# Fitting a minibinder to a Spiroplasma protein

The surface this binder covered had two parts: a stretch of loop and strand rich in charged and aromatic side chains, and a helical patch mixing hydrophobic and polar ones. It belonged to the 4-methyl-5(B-hydroxyethyl)-thiazole monophosphate biosynthesis protein from Spiroplasma.

Target sequence: MANVAVFLANGFEETEMVATVDVIRRAESKFKGSFPIVDLVSITDKIQVIGGHNITINADKTISEINFDNYDCFILPGGVPGVPNLMESEVLMKNLKEQASKDKVMAAICAAPQILGKLGLVDNVEVTHYPGSDEFLDKAVKKPHYRAIADGNIITGCSIGGALHFGLQIVDHFTSTEQMLEIQQSLVLNE

Starting 63-residue minibinder: SEAERKANEAQALFWKLEDVQMMAKGKEEAIEQAEKILEEVKELGLEDNKELVEDIEEVIAKA

Structure prediction before any mutation:
Amino acid sequence: MANVAVFLANGFEETEMVATVDVIRRAESKFKGSFPIVDLVSITDKIQVIGGHNITINADKTISEINFDNYDCFILPGGVPGVPNLMESEVLMKNLKEQASKDKVMAAICAAPQILGKLGLVDNVEVTHYPGSDEFLDKAVKKPHYRAIADGNIITGCSIGGALHFGLQIVDHFTSTEQMLEIQQSLVLNE
Amino acid sequence: SEAERKANEAQALFWKLEDVQMMAKGKEEAIEQAEKILEEVKELGLEDNKELVEDIEEVIAKA
Repeated sequence: MANVAVFLANGFEETEMVATVDVIRRAESKFKGSFPIVDLVSITDKIQVIGGHNITINADKTISEINFDNYDCFILPGGVPGVPNLMESEVLMKNLKEQASKDKVMAAICAAPQILGKLGLVDNVEVTHYPGSDEFLDKAVKKPHYRAIADGNIITGCSIGGALHFGLQIVDHFTSTEQMLEIQQSLVLNE
Repeated sequence: SEAERKANEAQALFWKLEDVQMMAKGKEEAIEQAEKILEEVKELGLEDNKELVEDIEEVIAKA
């Protein structure tokens, strides 16, 4: 059981966000109570957030309207300038660091794993990331060939091409491998 | 090119190893599947990809 917050800055990667949330919400539909809250949270003062490819998404809340303590998992989508915009939010960065000290799950995809590095959360942690987007990841164990990696409370995805795997790693963390495999089967991820 | 073919083959084995780590139903299954991947590395002539070999061996050793 986990409450999830997904943080949206202008310039976020729309497909990474939507694919991840879709997978998590499929898990809630199949295993009711597994993810009772999945909030899209704008880091601005506006509910409307414009993605990096000009798709506008309505968030559920703004960052000023949430209590971070109510969430178990914090998700950072990729995208440029989305990731720089997330890093520049003092409110977000301060609260994510505080929540990490409470053993909450931090999940970041594409360029966003750099945010976890900047917060000092990935020393000796296995991570994947977008090729070349590894600023602040010098102390991590970088595994860029993988689509998604979970290592303890840190979950990372490589890019848009790994977004479904990233979502499945989050589901696996909070449910079971058996339940996650049922979700994966429903996605028709054929070889 | 030969280099591109080897890189593509290595990437496919990285993804196969990823699936093993994500989907295996226990340590014994993970070891067995990782050992099969290591055999594929040898059959495909990919032993010089040190990162791939080390990752496979790490999965075997973690059991």

All structures and binding changes here were computed, not measured. Each mutant was built from, and compared with, the best design so far, called the template.

At the start, the binder's first helix set F14, W15, E18 and D19 against the target's H145–R147 loop, and M22 and M23 against the helical patch. Its third helix offered D55 and E58 to target K143.

## 1. E18L/M22R/M23R

E18L/M22R/M23R was a large predicted setback. Binder E18 had formed a salt bridge with target R147 and hydrogen bonds to the backbone of R147 and A148, which a leucine side chain cannot do. The methionines had rested on target L168, Q169, M180 and L181, a mostly hydrophobic group that may suit arginine poorly. No reliable pose emerged to separate these effects.

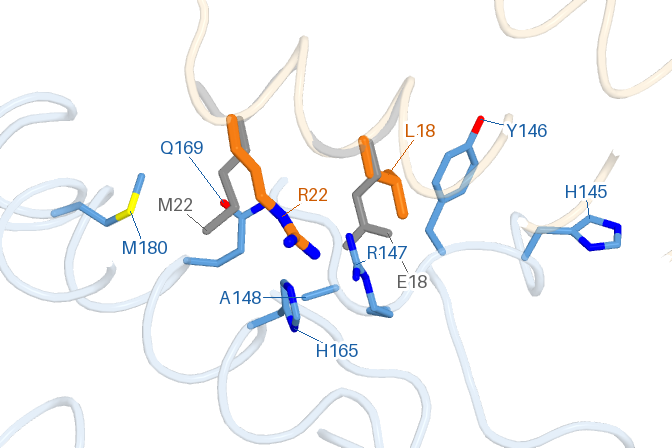
M22R and E18L overlaid on the earlier pose, with old side chains gray, new ones orange, and target residues including R147, A148 and M180 blue. These views use one predicted model apiece and draw its polar contacts as dashes; the discussion ignores those that don't recur across predictions.

## 2. W15N/Q21R

With W15N/Q21R, predicted binding improved over the template. Binder Q21 had only grazed target Y146, whereas arginine lay against that ring and formed a salt bridge with target E126. Binder N15 kept tryptophan's contact with target R147 but lost its hydrogen bond to the H145 backbone. The new charge pair plausibly helped, though neither replacement was tested alone. This mutant became the template.

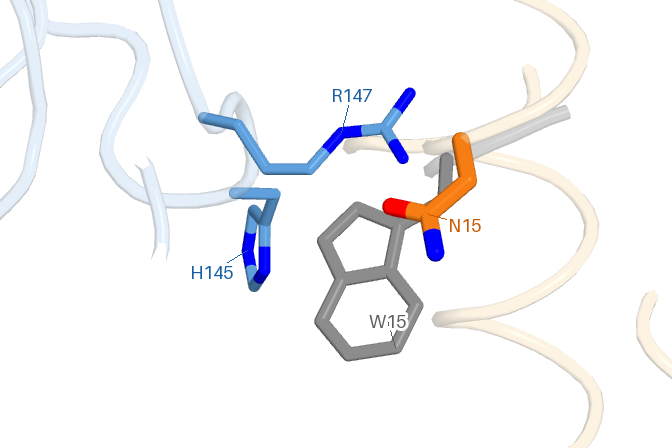
W15N beside target H145 and R147.

## 3. F14H/E58F

For F14H/E58F, modelled affinity declined. Binder F14 had touched target H145 and Y146, but histidine reached only H145. Binder F58 leaned on target E126 and K143, removing an acid near the first while giving up a salt bridge to the second. Binder K62 gained a salt bridge to E126, so these mixed changes left the decline unexplained.

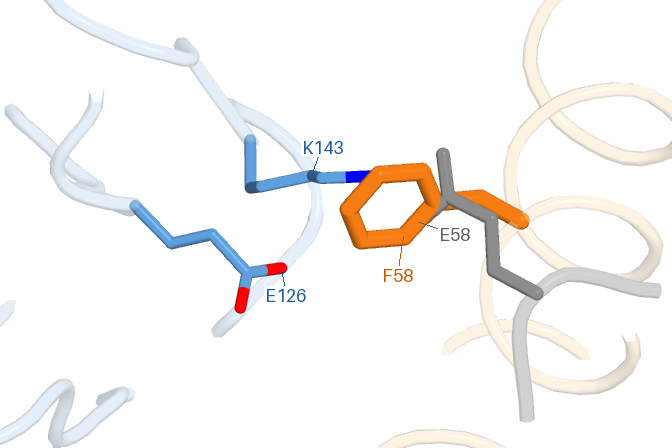
E58F beside target E126 and K143.

## 4. N15R/E58L

N15R/E58L severely undermined the predicted interaction. Binder R15 gained a hydrogen bond to the target's H145 backbone but brought positive charge beside R147. Binder L58 lost the salt bridge to target K143 and scarcely reached E126. Charge repulsion and a poorly compensated salt bridge may both have contributed.

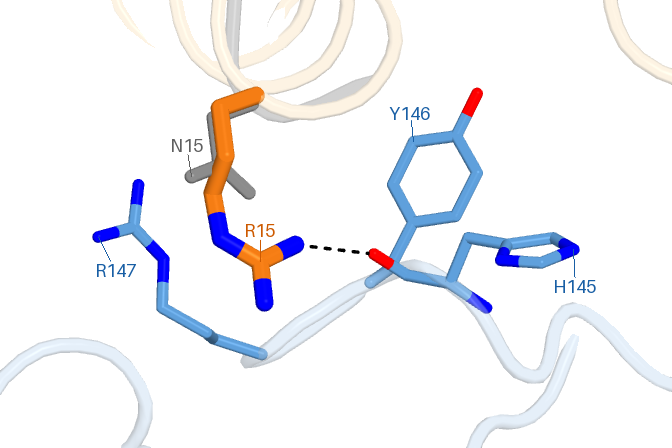
N15R beside target H145, Y146 and R147.

## 5. L17M/D19Y/D55E

The affinity of L17M/D19Y/D55E was estimated to be lower than the template's. Binder M17 and E55 added contact with target Y146, and binder Y19 reached target M180, L181, Q184 and E191. However, the binder lost D19's salt bridge to target R147 and E18's hydrogen bond to the A148 backbone. Those polar links may have been worth more than the added packing.

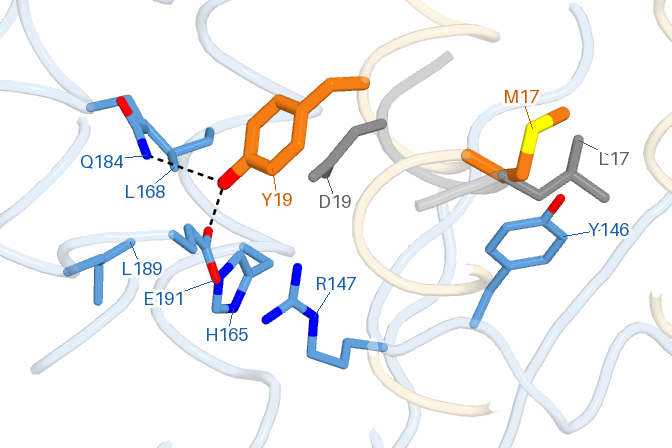
D19Y and L17M with target residues including Y146, R147, Q184 and E191.

## 6. Q11S/M22L/D55A

Owing to Q11S/M22L/D55A, the modelled complex weakened sharply, with no dependable binding geometry. In the template, Q11 had hydrogen-bonded to the target's H145 backbone, M22 had touched target Q169 and M180, and D55 had engaged target K143 and Y146. The shorter replacements may have fallen short of these partners, and alanine offered no charge.

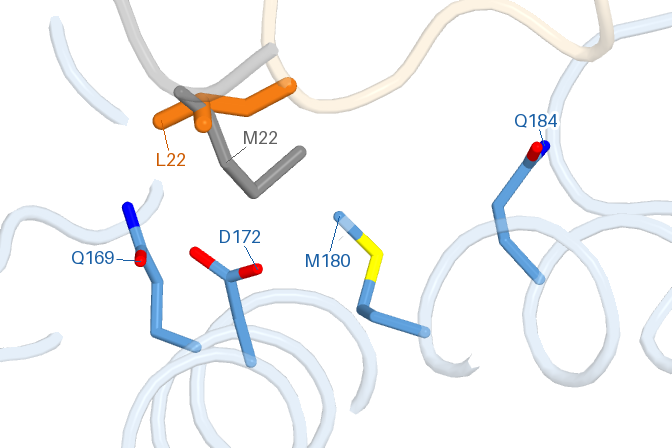
M22L beside target Q169, D172, M180 and Q184.

## 7. F14V/K25R

F14V/K25R amounted to a major setback in predicted binding. Valine probably could not cover target H145 and Y146 as the binder's phenylalanine had, while K25, in a binder loop, had merely brushed target T177. The mutant could not be placed with confidence, so this reading remained tentative.

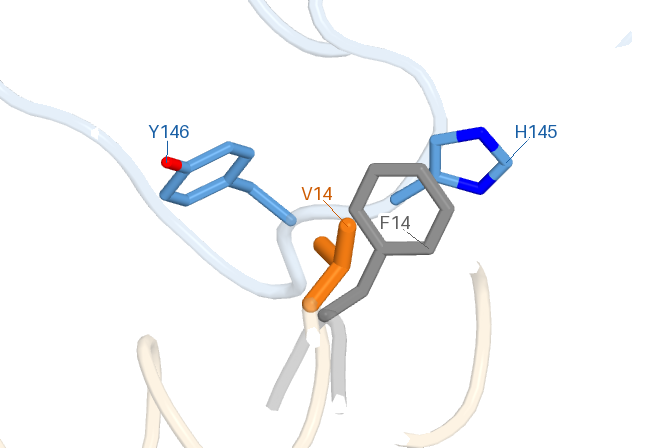
F14V beside target H145 and Y146.

## 8. N15E/E18M

With N15E/E18M, computed binding deteriorated greatly, and the pose was uncertain. Methionine could supply neither binder E18's salt bridge to target R147 nor its hydrogen bonds to the target backbone. A new acid at binder position 15, which had also touched R147, did not rescue the pair.

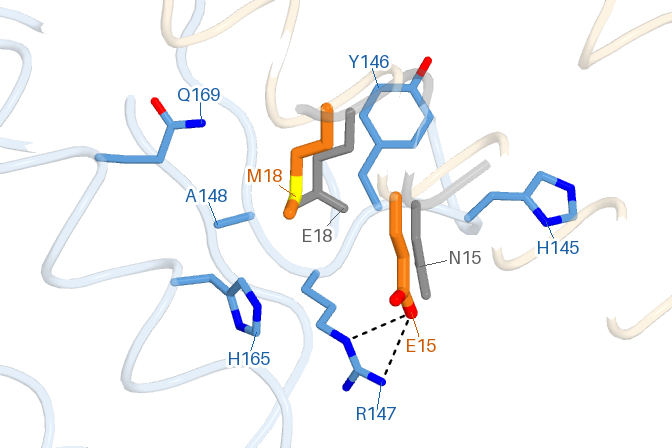
E18M and N15E with target residues including Y146, R147 and A148.

## 9. D19E/D55R

For D19E/D55R, predicted affinity fell steeply, and the binder adopted a different pose. Its longer acid at position 19 left target R147, hydrogen-bonding to Q169 near the like-charged D172. Binder R55 made no stable contact where aspartate had held target K143 and Y146. Reversing a charge opposite lysine plausibly encouraged the shift.

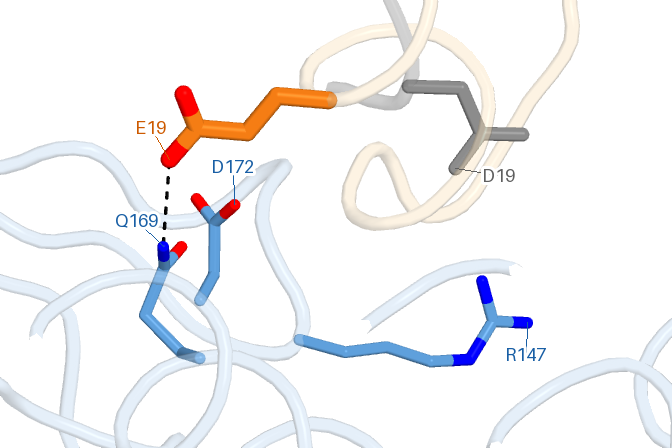
D19E with target R147, Q169 and D172.

## 10. N15L/M22F

Due to N15L/M22F, the modelled interaction was badly undermined. Both positions kept their partners: binder L15 touched target R147, and binder F22 touched target Q169 and M180. Elsewhere, binder E58 lost its salt bridge to target K143, while binder Q11 gained a hydrogen bond to target H145. The contacts did not explain so large a drop.

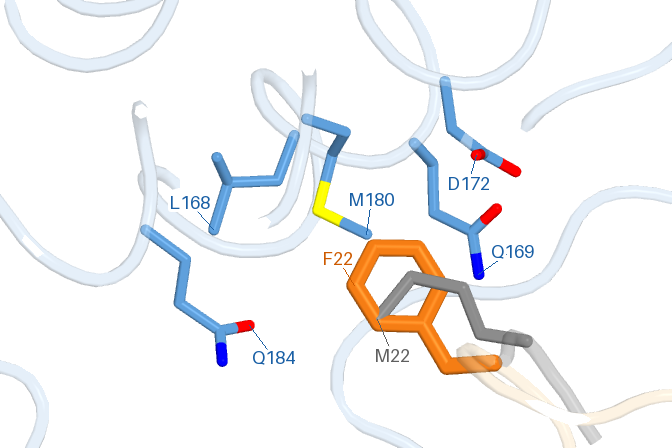
M22F with target residues including L168, Q169 and M180.

## 11. F14H/M23Q

The affinity of F14H/M23Q was estimated to be higher than the template's. Binder H14 preserved ring contacts with target H145 and Y146 and added a hydrogen bond to the H145 backbone. Binder Q23 kept methionine's contact with target L181 and also reached T177. F14H had appeared in a losing pair in mutant 3, so its companion replacement seemed to matter. This mutant became the template.

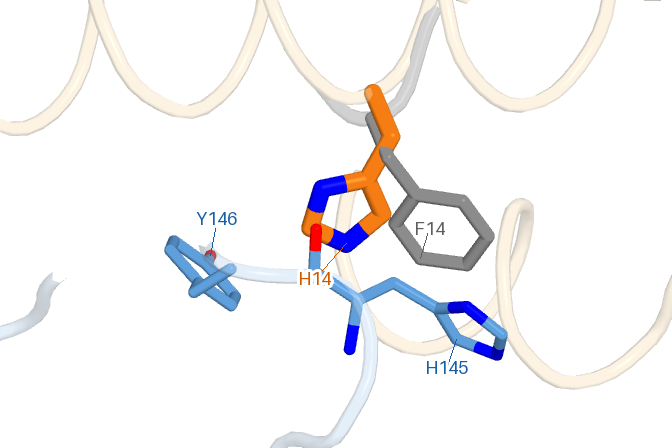
F14H beside target H145 and Y146.

## 12. E18N/D19P

Owing to E18N/D19P, the predicted complex weakened drastically and had no trustworthy pose. Both binder acids that had paired with target R147 were gone. Proline, lacking a backbone amide hydrogen, may also have disrupted the first helix.

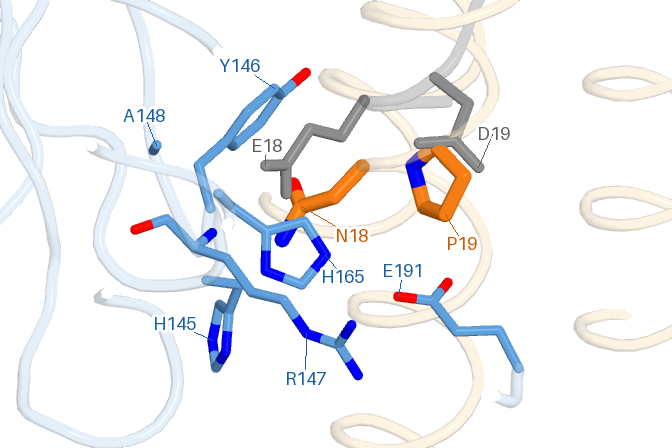
E18N and D19P with target residues including R147, A148 and E191.

## 13. A30L/V53I/E58F

A30L/V53I/E58F was a predicted improvement. Binder F58 traded a salt bridge with target K143 for packing across E126, V141 and K143, removing an acid beside E126. Binder positions 30 and 53 had no lasting target contact before or after, but might have adjusted the helical bundle. Since E58F had also featured in the weaker mutant 3, it could not take sole credit. All three replacements entered the template.

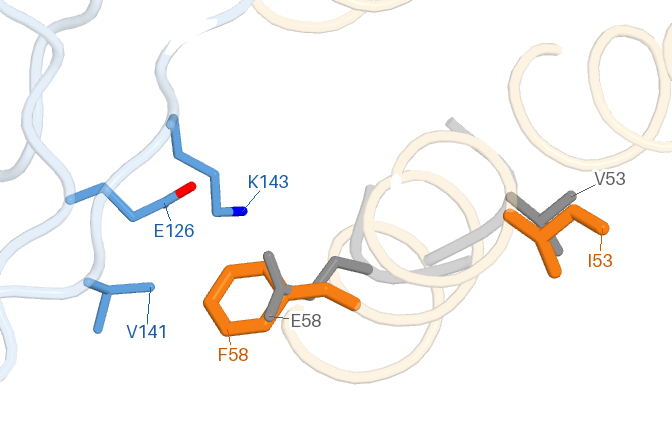
E58F and V53I with target E126, V141 and K143.

## 14. E18G/M22T/Q23K

With E18G/M22T/Q23K, computed binding fell far below the template's. Glycine erased binder E18's salt bridge and hydrogen bonds, leaving only a glancing contact with target Y146. Binder T22 hydrogen-bonded to target Q169 but lost methionine's spread across L168, Q169, D172 and M180. Binder K23 still touched target L181, making the other two replacements likelier causes.

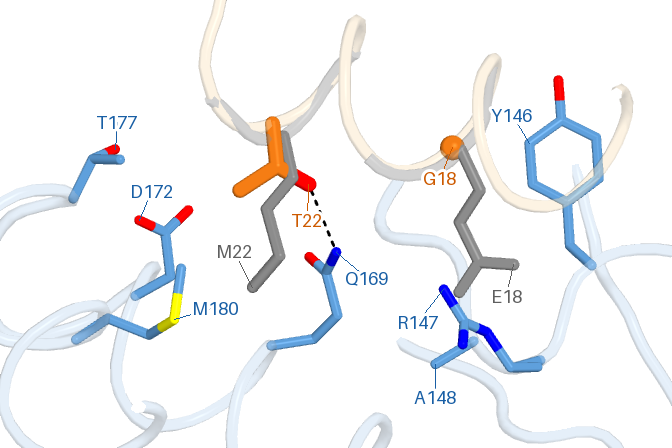
M22T and E18G with target residues including Y146, R147, Q169 and M180.

## 15. H14F/N15W

For H14F/N15W, which restored two starting residues, predicted affinity declined. Binder F14 touched target H145 as histidine had. Binder W15 bonded to the target's H145 backbone, but N15's backbone hydrogen bond with target R147 disappeared. Binder M22 and F58 also lost contact with target D172 and V141, respectively, suggesting that the binder sat less snugly.

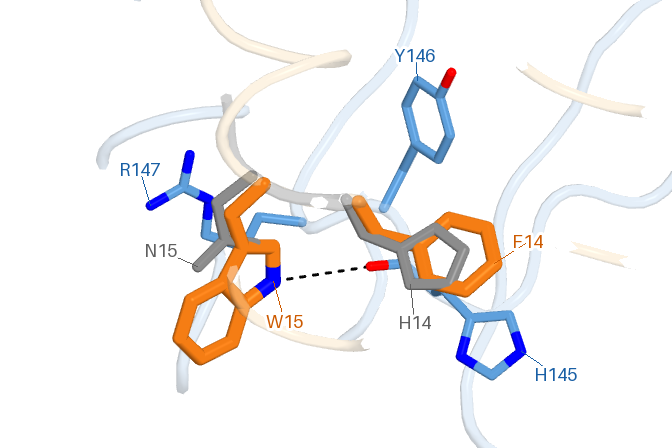
N15W and H14F beside target H145, Y146 and R147.

## What this target wanted

Mutant 13 was the best design, with far better predicted binding than the start. It carried F14H/W15N/Q21R/M23Q/A30L/V53I/E58F.

Final sequence: SEAERKANEAQALHNKLEDVRMQAKGKEELIEQAEKILEEVKELGLEDNKELIEDIEFVIAKA

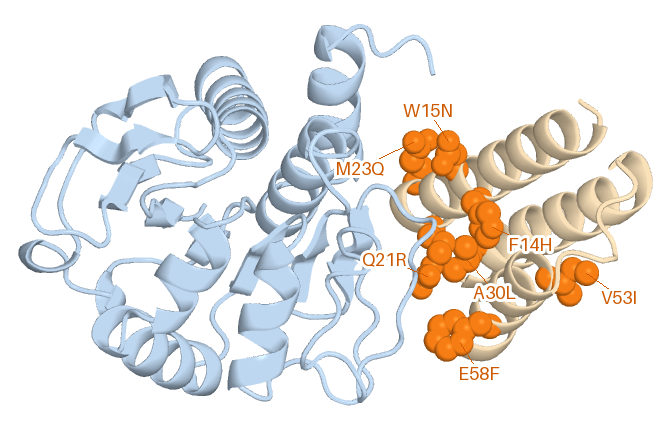
The final complex, with the target pale blue, the binder pale orange, and side chains changed from the start as orange spheres.

Replacements always came in groups, so preferences at single positions remained inferences. The predictions favored acids facing the target's basic residues: binder E18 and D19 at target R147, with E18 also holding the backbone, and binder D55 at target K143. They favored a long positive side chain at binder position 21, reaching target E126 and Y146, and flexible methionine at 22 across the helical patch.

Around these, the predictions favored polar binder residues N15 and Q23, against target R147 and L181. Rings at binder H14 and F58, against target H145 and the E126/V141/K143 patch, fared well only in some combinations.

The changes to avoid most were replacements of binder E18 or M22, which always accompanied large predicted losses. Mutants that altered D19 or D55, put valine at 14, or enlarged N15 were also disfavored, even when they made new contacts.